Designing a minibinder against a bacterial plasmid stabilization system protein

This site on the bacterial plasmid stabilization system protein poses a mixed chemical problem. A nonpolar patch of proline, tryptophan and methionine lies beside strands and a loop bearing arginines and other polar groups. A binder has to cover the greasy surface while leaving the polar groups either a partner or access to water.

Target sequence: MSRYRVQYSPAAYEDLRAVYRYIALELQAEETAQHQTTRIRRAVRTLDRFPHRHPTVDWEPWMSMGVHKVPVDNYYVFYRVNEDRATVTVLRIFYAGRDIENII

Starting binder, 63 residues: DVWDLLFYIAKKAWAAINSPGASEEKRRKGRRLLDLAMRYIDDPSEVSLEEIREAFEEVIKAN

Computed backbone of the complex, before any changes:
């Protein structure tokens, strides 16, 4: 039974804040922004156990580097597992409609 | 943005490792660069950006 410490990279933390700001400010939907970011944070917390259950991305170098993706509503959470340190690091959080392969 | 740069660097390191015509020296330097970039991405306190910059220059110089 493996347990992992789940953490956010600085970039992923800023991605999450940008999701909130877009929904709350640009779409003028503060309650929706709170609910959306709460759902993302909850999904991230579950990665403390069995983090390999979600598939890796299917493009290089990230497939070979063990970058996984998990959908949360209309967003993807990208993360990496470091077995030696027993950590899961959330790398980026993107809206699923973006051309993500050209971004990372 | 530091993170966009790190992802770019990792992709360049990967290309150096996998280039059909690359020397073993270039491949070895690419693997070191990729390791440094991924370690920084996992924990920025373990690797300096200066180390990464120097390793990147070594890959660029290699044949």
């Amino acid at each position: 039974m493996s347990r992992y410490r789940v953490q956010y990279s600085p970039a992923a933390y800023e991605d999450l804040r940008a999701v909130y700001r877009y929904i709350a400010l640009e779409l003028q939907a503060e309650e929706t922004a709170q609910h959306q970011t709460t759902r993302i944070r909850r999904a991230v917390r579950t990665l403390d156990r069995f983090p390999h259950r979600h598939p890796t991305v299917d493009w290089e170098p990230w497939m070979s580097m063990g970058v996984h993706k998990v959908p949360v509503d209309n967003y993807y959470v990208f993360y990496r597992v470091n077995e030696d340190r027993a950590t899961v690091t959330v790398l980026r959080i993107f809206y699923a409609g973006r051309d993500i392969e050209n971004i990372i | 943005d530091v993170w966009d740069l790190l992802f770019y660097i990792a992709k360049k390191a990967w290309a150096a490792i996998n280039s059909p015509g690359a020397s073993e020296e270039k491949r070895r330097k690419g693997r070191r660069l990729l390791d440094l970039a991924m370690r920084y991405i996992d924990d920025p306190s373990e690797v300096s950006l200066e180390e990464i910059r120097e390793a990147f220059e070594e890959v660029i110089k290699a044949n």

All structures and outcomes here come from a structural model, so they are plausible predictions that no experiment has checked.

In the starting complex, binder helix 1 lays F7, A10, K11 and W14 over the target surface around P61 and W62, with binder W3 near target S9, P10 and A11. Helix 2 brings L34, M38, I41 and D42 to the region of target M65, R80 and L91. In the following loop, binder D43 and E46 pair with target R85. Every substitution is in the binder, and each variant is made from, and compared with, the best design so far.

1. I41->A + D42->E leaves predicted affinity about the same. In helix 2, alanine gives up most of the isoleucine's contact with target L91. Glutamate keeps the salt bridge to target R80 and rests against T89, but loses the backbone hydrogen bond to Q7. Keeping the charge may be what makes this tolerable. The starting design stays.

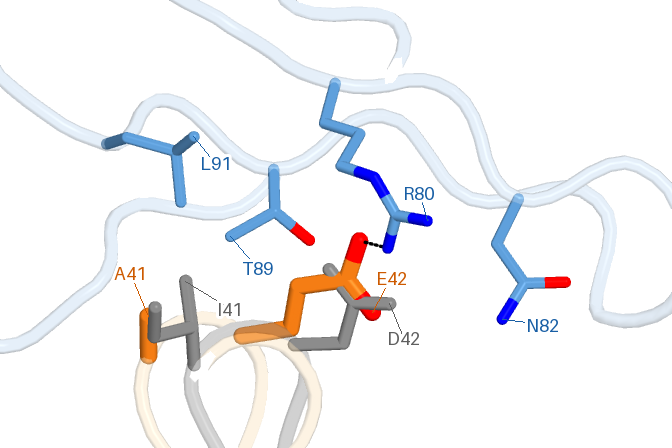
I41->A + D42->E, with old side chains in gray, new ones in orange, and target R80, N82, T89 and L91 in blue. In every panel, a dashed line is a polar contact in that particular model; the text goes by what most predictions agree on, which may be fewer bonds.

2. W3->V + W14->H ranks worse. These helix 1 tryptophans cover separate parts of the target, W3 at S9, P10 and A11, and W14 at E60, P61 and S64. The model cannot place the variant reliably, so its contacts are unknown. Reduced packing surface is a reasonable explanation, though either substitution could be responsible.

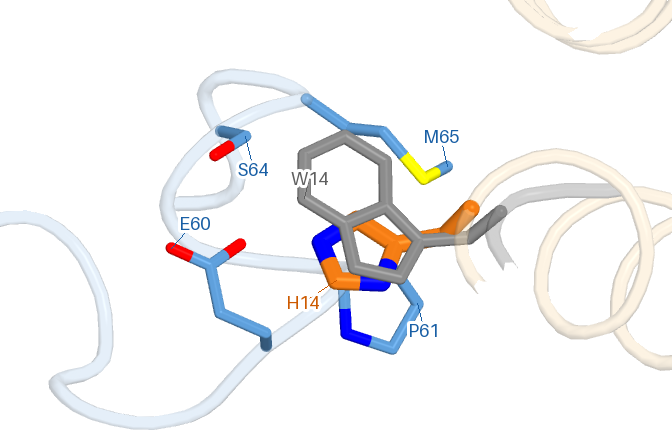
W14->H beside target E60, P61, S64 and M65.

3. W14->I + L34->Q gives a predicted loss. Isoleucine replaces the flat ring lying by target P61, and glutamine puts a polar amide where helix 2 touches target M65. Both could weaken the nonpolar packing, but there is no dependable structure to confirm it.

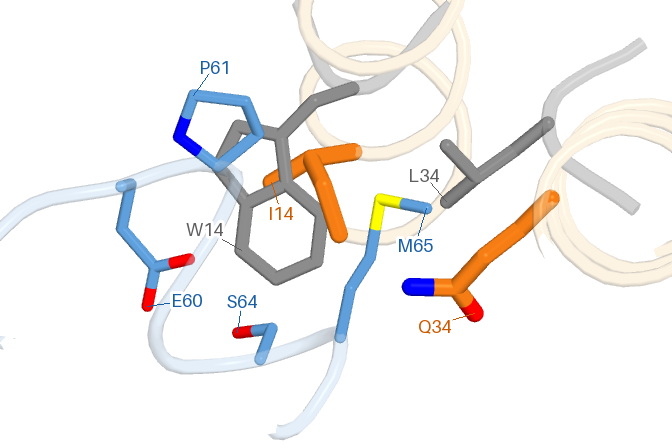
W14->I + L34->Q near target E60, P61, S64 and M65.

4. With A10->V + I41->M, predicted affinity is higher. Valine keeps alanine's contact with target W62 and also reaches P61, while position 41 shifts from target L91 to W62. Elsewhere, binder K11 reaches target I104, W14 reaches target M65 and D42 hydrogen bonds to target N82, although M38 leaves target W62. The pair seems to fit the nonpolar patch more closely, and both substitutions are carried forward.

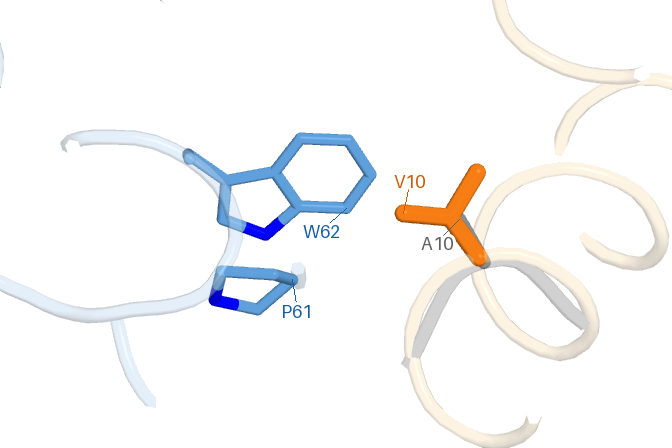
A10->V against target P61 and W62.

5. M38->W + D42->Y lowers predicted affinity. Binder M38 lies against target M65 and R80, while D42 makes polar bonds with target Q7, R80 and N82. The variant's placement is uncertain. The large rings may crowd this face of helix 2, and tyrosine cannot replace the salt bridge.

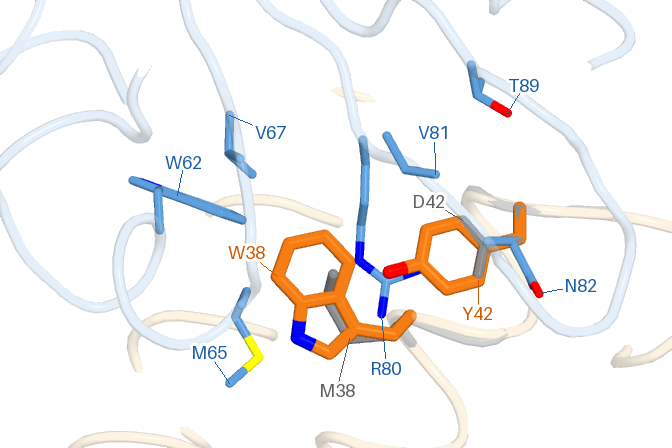
M38->W + D42->Y laid onto the earlier design's pose, near target W62, M65, R80 and N82.

6. D42->Y + D43->G ranks far worse. It removes the neighbouring carboxylates that pair with target R80 and R85, and no convincing complex emerges. Lost charge pairing is a likely cause, and glycine may also loosen the loop after helix 2.

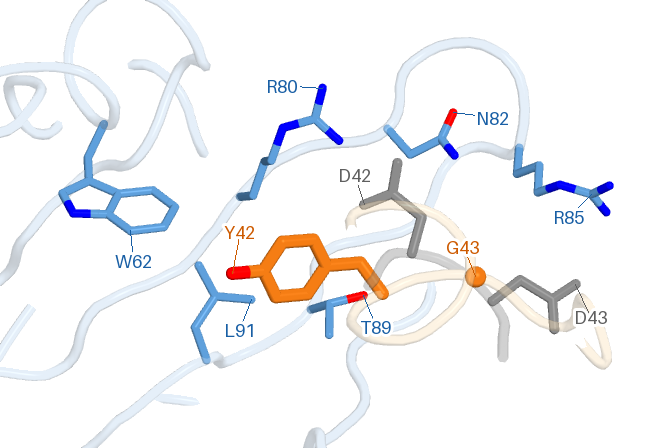
D42->Y + D43->G with target R80, N82, R85 and T89.

7. M38->A brings a predicted gain. Methionine's packing against target M65 and R80 gives way to a backbone hydrogen bond with R80. Binder V10 now reaches target M65, and M41 reaches target L91, suggesting that a small residue lets its neighbours settle. The gain comes despite losing the salt bridge from binder D4 to target R92, along with W3's contact with target P10 and W14's with target M65. A38 joins the best design so far.

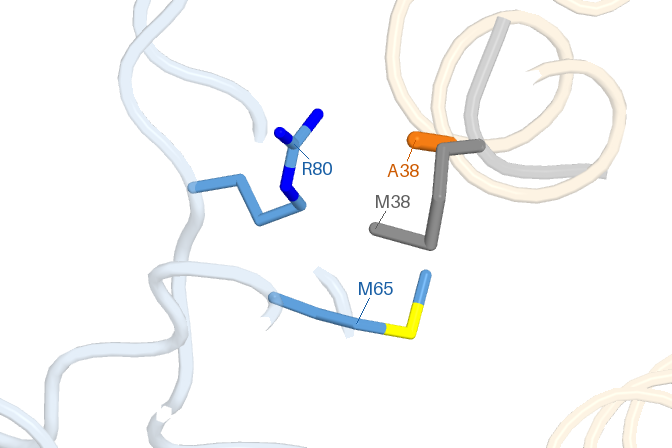
M38->A next to target M65 and R80.

8. For V10->L + A38->E, predicted affinity is much lower. V10 already nestles among target P61, W62 and M65, and the backbone of A38 is close enough to bond to target R80. Enlarging both may overfill the space, though the model offers no trustworthy arrangement in which to check this.

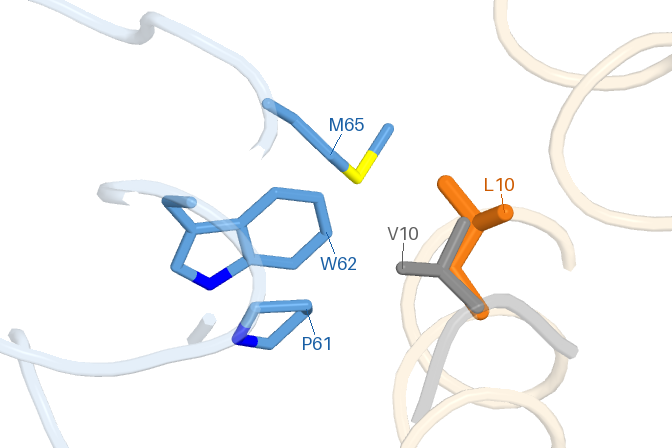
V10->L among target P61, W62 and M65.

9. M41->Y + D42->L produces a large predicted loss. A rigid ring replaces the flexible methionine touching target L91, and leucine removes the carboxylate facing target R80 and N82. With the binding geometry unresolved, poor shape and lost polar bonds cannot be told apart.

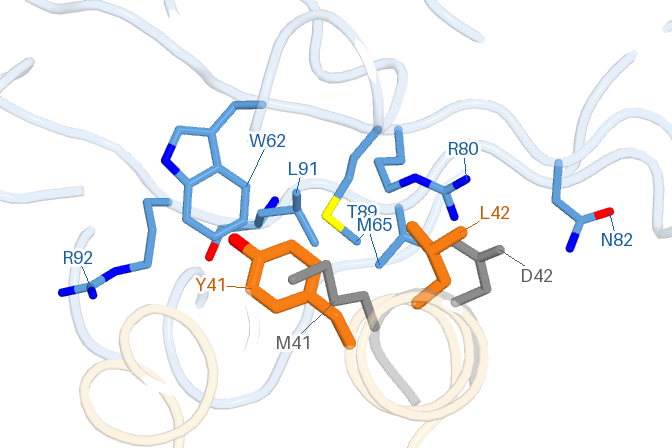
M41->Y + D42->L superimposed on the earlier design's pose, with target W62, R80, N82 and L91.

10. The modelled interface deteriorates sharply with A38->L + D42->V. Both original residues bond to target R80, so the substitutions would put hydrocarbon around an arginine while removing its counter-charge. That is a chemical inference, since the variant has no well-defined position on the target.

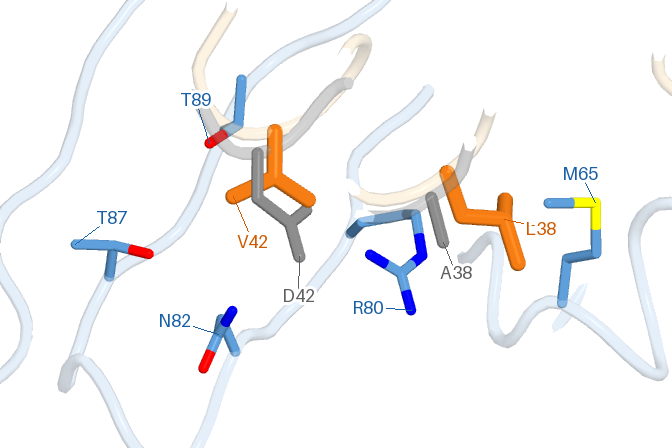
A38->L + D42->V laid onto the earlier design's pose, beside target M65, R80 and N82.

11. W3->D + A38->E ranks far worse. Tryptophan's packing across target S9, A11 and L91 shrinks to contact with A11, including a hydrogen bond to its backbone. E38 lies against target M65 and R80, but forms no salt bridge and loses the backbone hydrogen bond. Binder D4 regains its salt bridge to target R92, which apparently does not compensate.

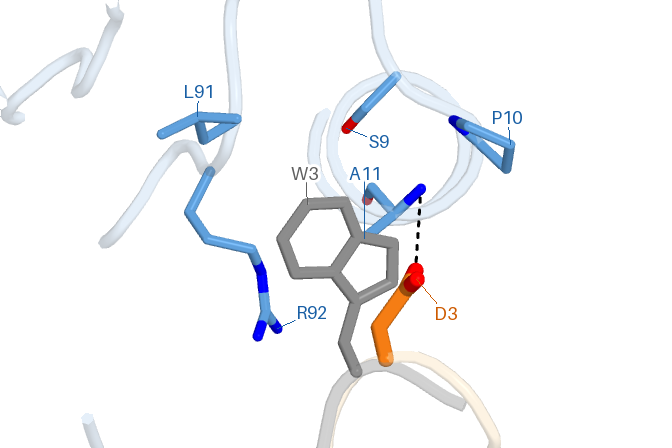
W3->D near target S9, P10, A11 and L91.

12. W14->K + L34->Y makes predicted affinity much lower. Lysine might seem a good partner for target E60, but it lacks the broad ring that also covers P61 and S64. Tyrosine meanwhile alters the side chain facing target M65. No reliable complex is predicted, so neither can be singled out.

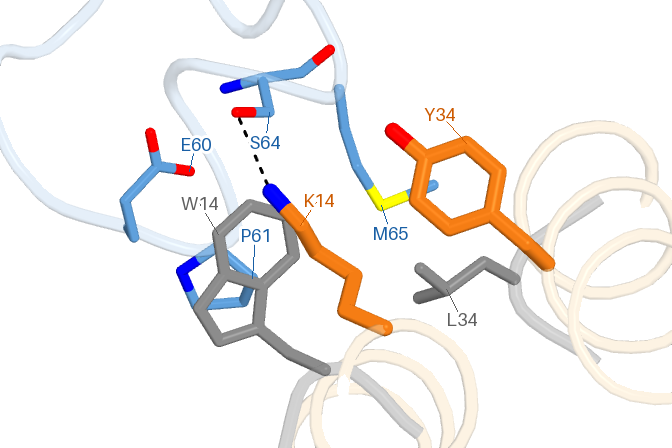
W14->K + L34->Y beside target E60, P61, S64 and M65.

13. A large predicted loss follows D42->L + D43->Q. Glutamine can still hydrogen bond, but neither replacement supplies the negative charge that pairs with target R80 and R85. The model fails to settle on a placement, as it does when variant 6 neutralizes the same positions.

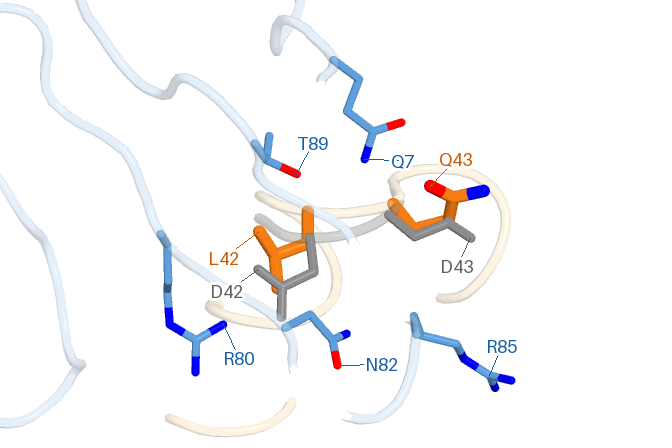
D42->L + D43->Q with target Q7, R80, N82 and R85.

14. E46->L ranks about level. Leucine leans against target R85 in place of the salt bridge, and binder D43 loses its own bridge to that arginine, while D42 gains a backbone hydrogen bond to target T89. The loop's charge pairs therefore look replaceable, at least here. The substitution is not kept.

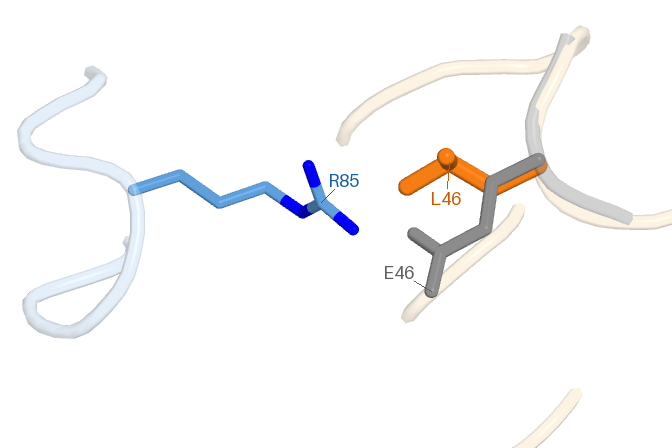
E46->L next to target R85.

15. With A38->I + D43->Q, the modelled interface deteriorates greatly. Isoleucine touches target M65 but forfeits the backbone hydrogen bond to R80, and glutamine only grazes target R85. Since variant 14 tolerates losing the D43 salt bridge, branched bulk at position 38 is the likelier cause, though it is not tested alone.

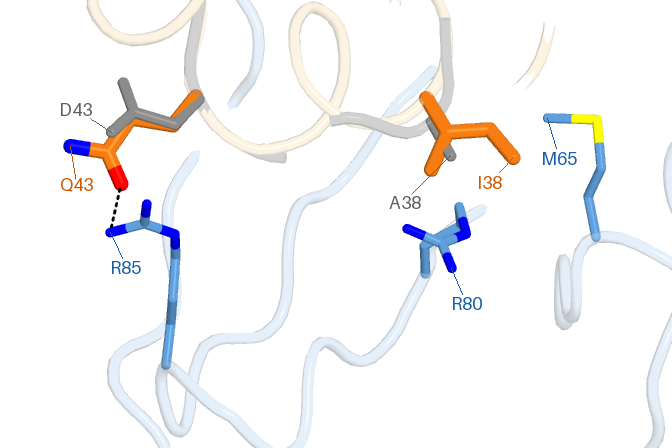
A38->I + D43->Q near target M65, R80 and R85.

16. A38->K + E46->R gives lower predicted affinity. Lysine lies along target M65 and R80 without alanine's backbone hydrogen bond, and arginine turns the salt bridge with target R85 into a close approach of like charges. Repulsion from this positive surface plausibly contributes.

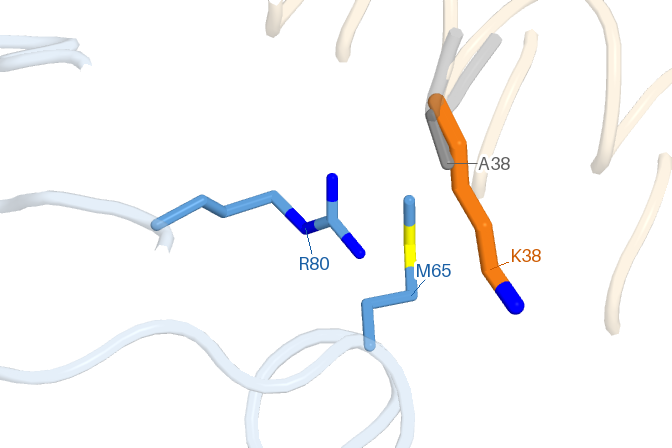
A38->K beside target M65 and R80.

17. F7->M + D42->E ranks far worse. Methionine keeps the helix 1 contacts with target W62 and I104 but loses R92. Glutamate retains the salt bridge to target R80 and touches T89, yet drops the hydrogen bonds to Q7 and N82. The same glutamate is tolerated in variant 1, whose parent has no N82 bond to lose, so the cost may depend on the surrounding design or involve M7.

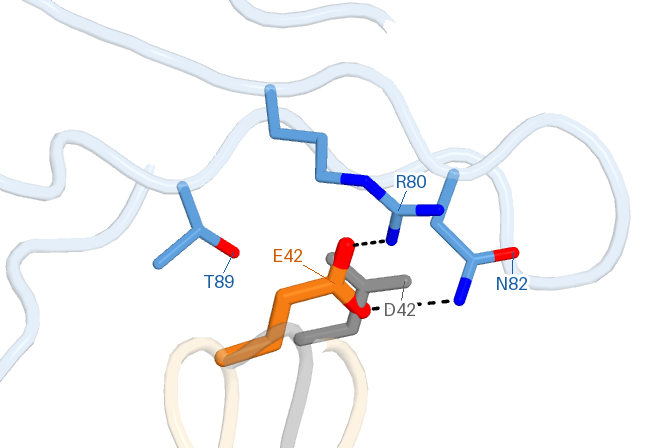
D42->E among target R80, N82 and T89.

18. F7->V + L34->W yields a large predicted gain. Valine still touches target W62 and I104, though no longer R92. Where leucine meets only target M65, tryptophan spreads over P61, S64 and M65. Binder A38 also gains contact with M65, and W3 shifts from target S9 and A11 toward R92. Wider coverage by W34 is an appealing explanation, but the credit belongs to the pair, and both are carried forward.

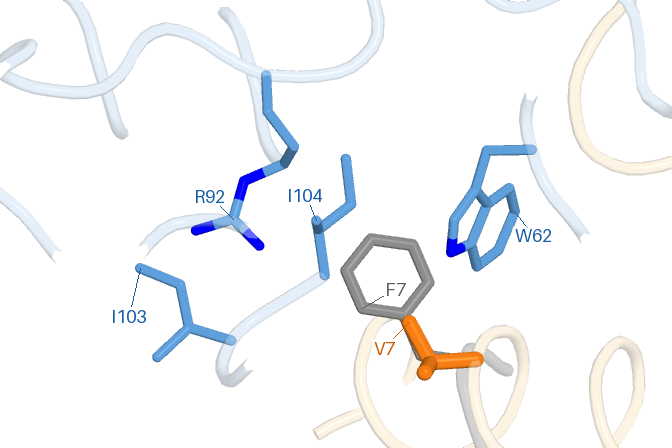
F7->V with target W62, R92, I103 and I104.

19. After D42->K, predicted affinity is far lower. A long positive side chain replaces the short acid that pairs with target R80 and hydrogen bonds to N82, and the binder can no longer be placed with confidence. This single substitution isolates position 42, where charge reversal probably turns attraction into repulsion.

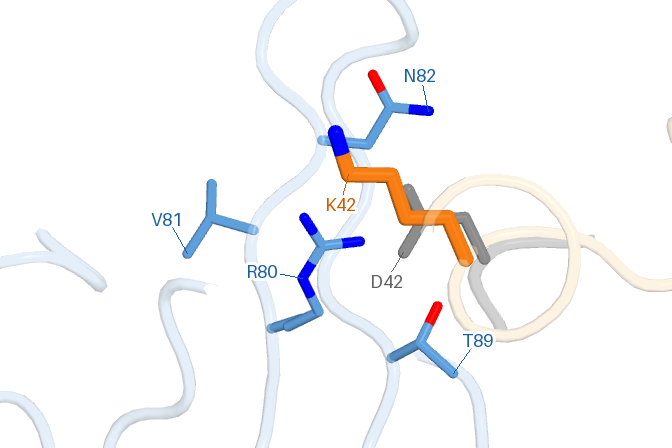
D42->K near target R80, V81, N82 and T89.

The best design overall is variant 18, which ranks far better than the start and carries F7->V + A10->V + L34->W + M38->A + I41->M.

Final sequence: DVWDLLVYIVKKAWAAINSPGASEEKRRKGRRLWDLAARYMDDPSEVSLEEIREAFEEVIKAN

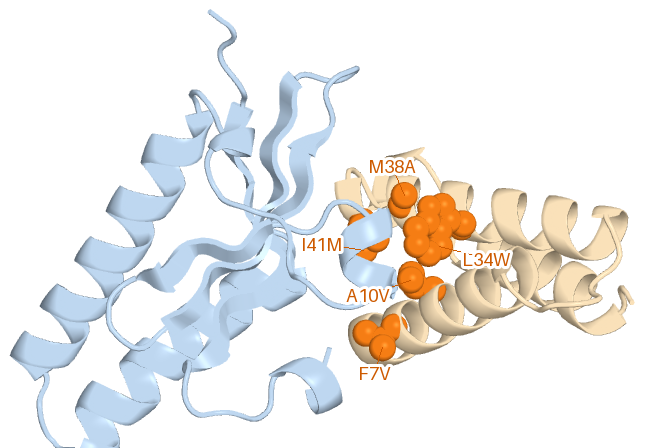
The final complex, with the target in pale blue, the binder in pale orange and side chains that differ from the start as orange spheres.

The predictions favor broad nonpolar coverage of target P61, W62 and M65. In the binder, that means tryptophans at 14 and 34, compact valines at 7 and 10, and a flexible methionine at 41, with W3 covering target L91, R92 and I104. Most of these preferences rest on paired substitutions. The clearest single-position evidence favors a small alanine at 38 and supports keeping aspartate at 42, facing target R80 and N82. The loop's salt bridges to target R85 appear more negotiable.

The predictions argue against enlarging position 38, replacing W14 with a smaller side chain, removing the negative charge at 42, or pointing positive side chains at target R80 and R85.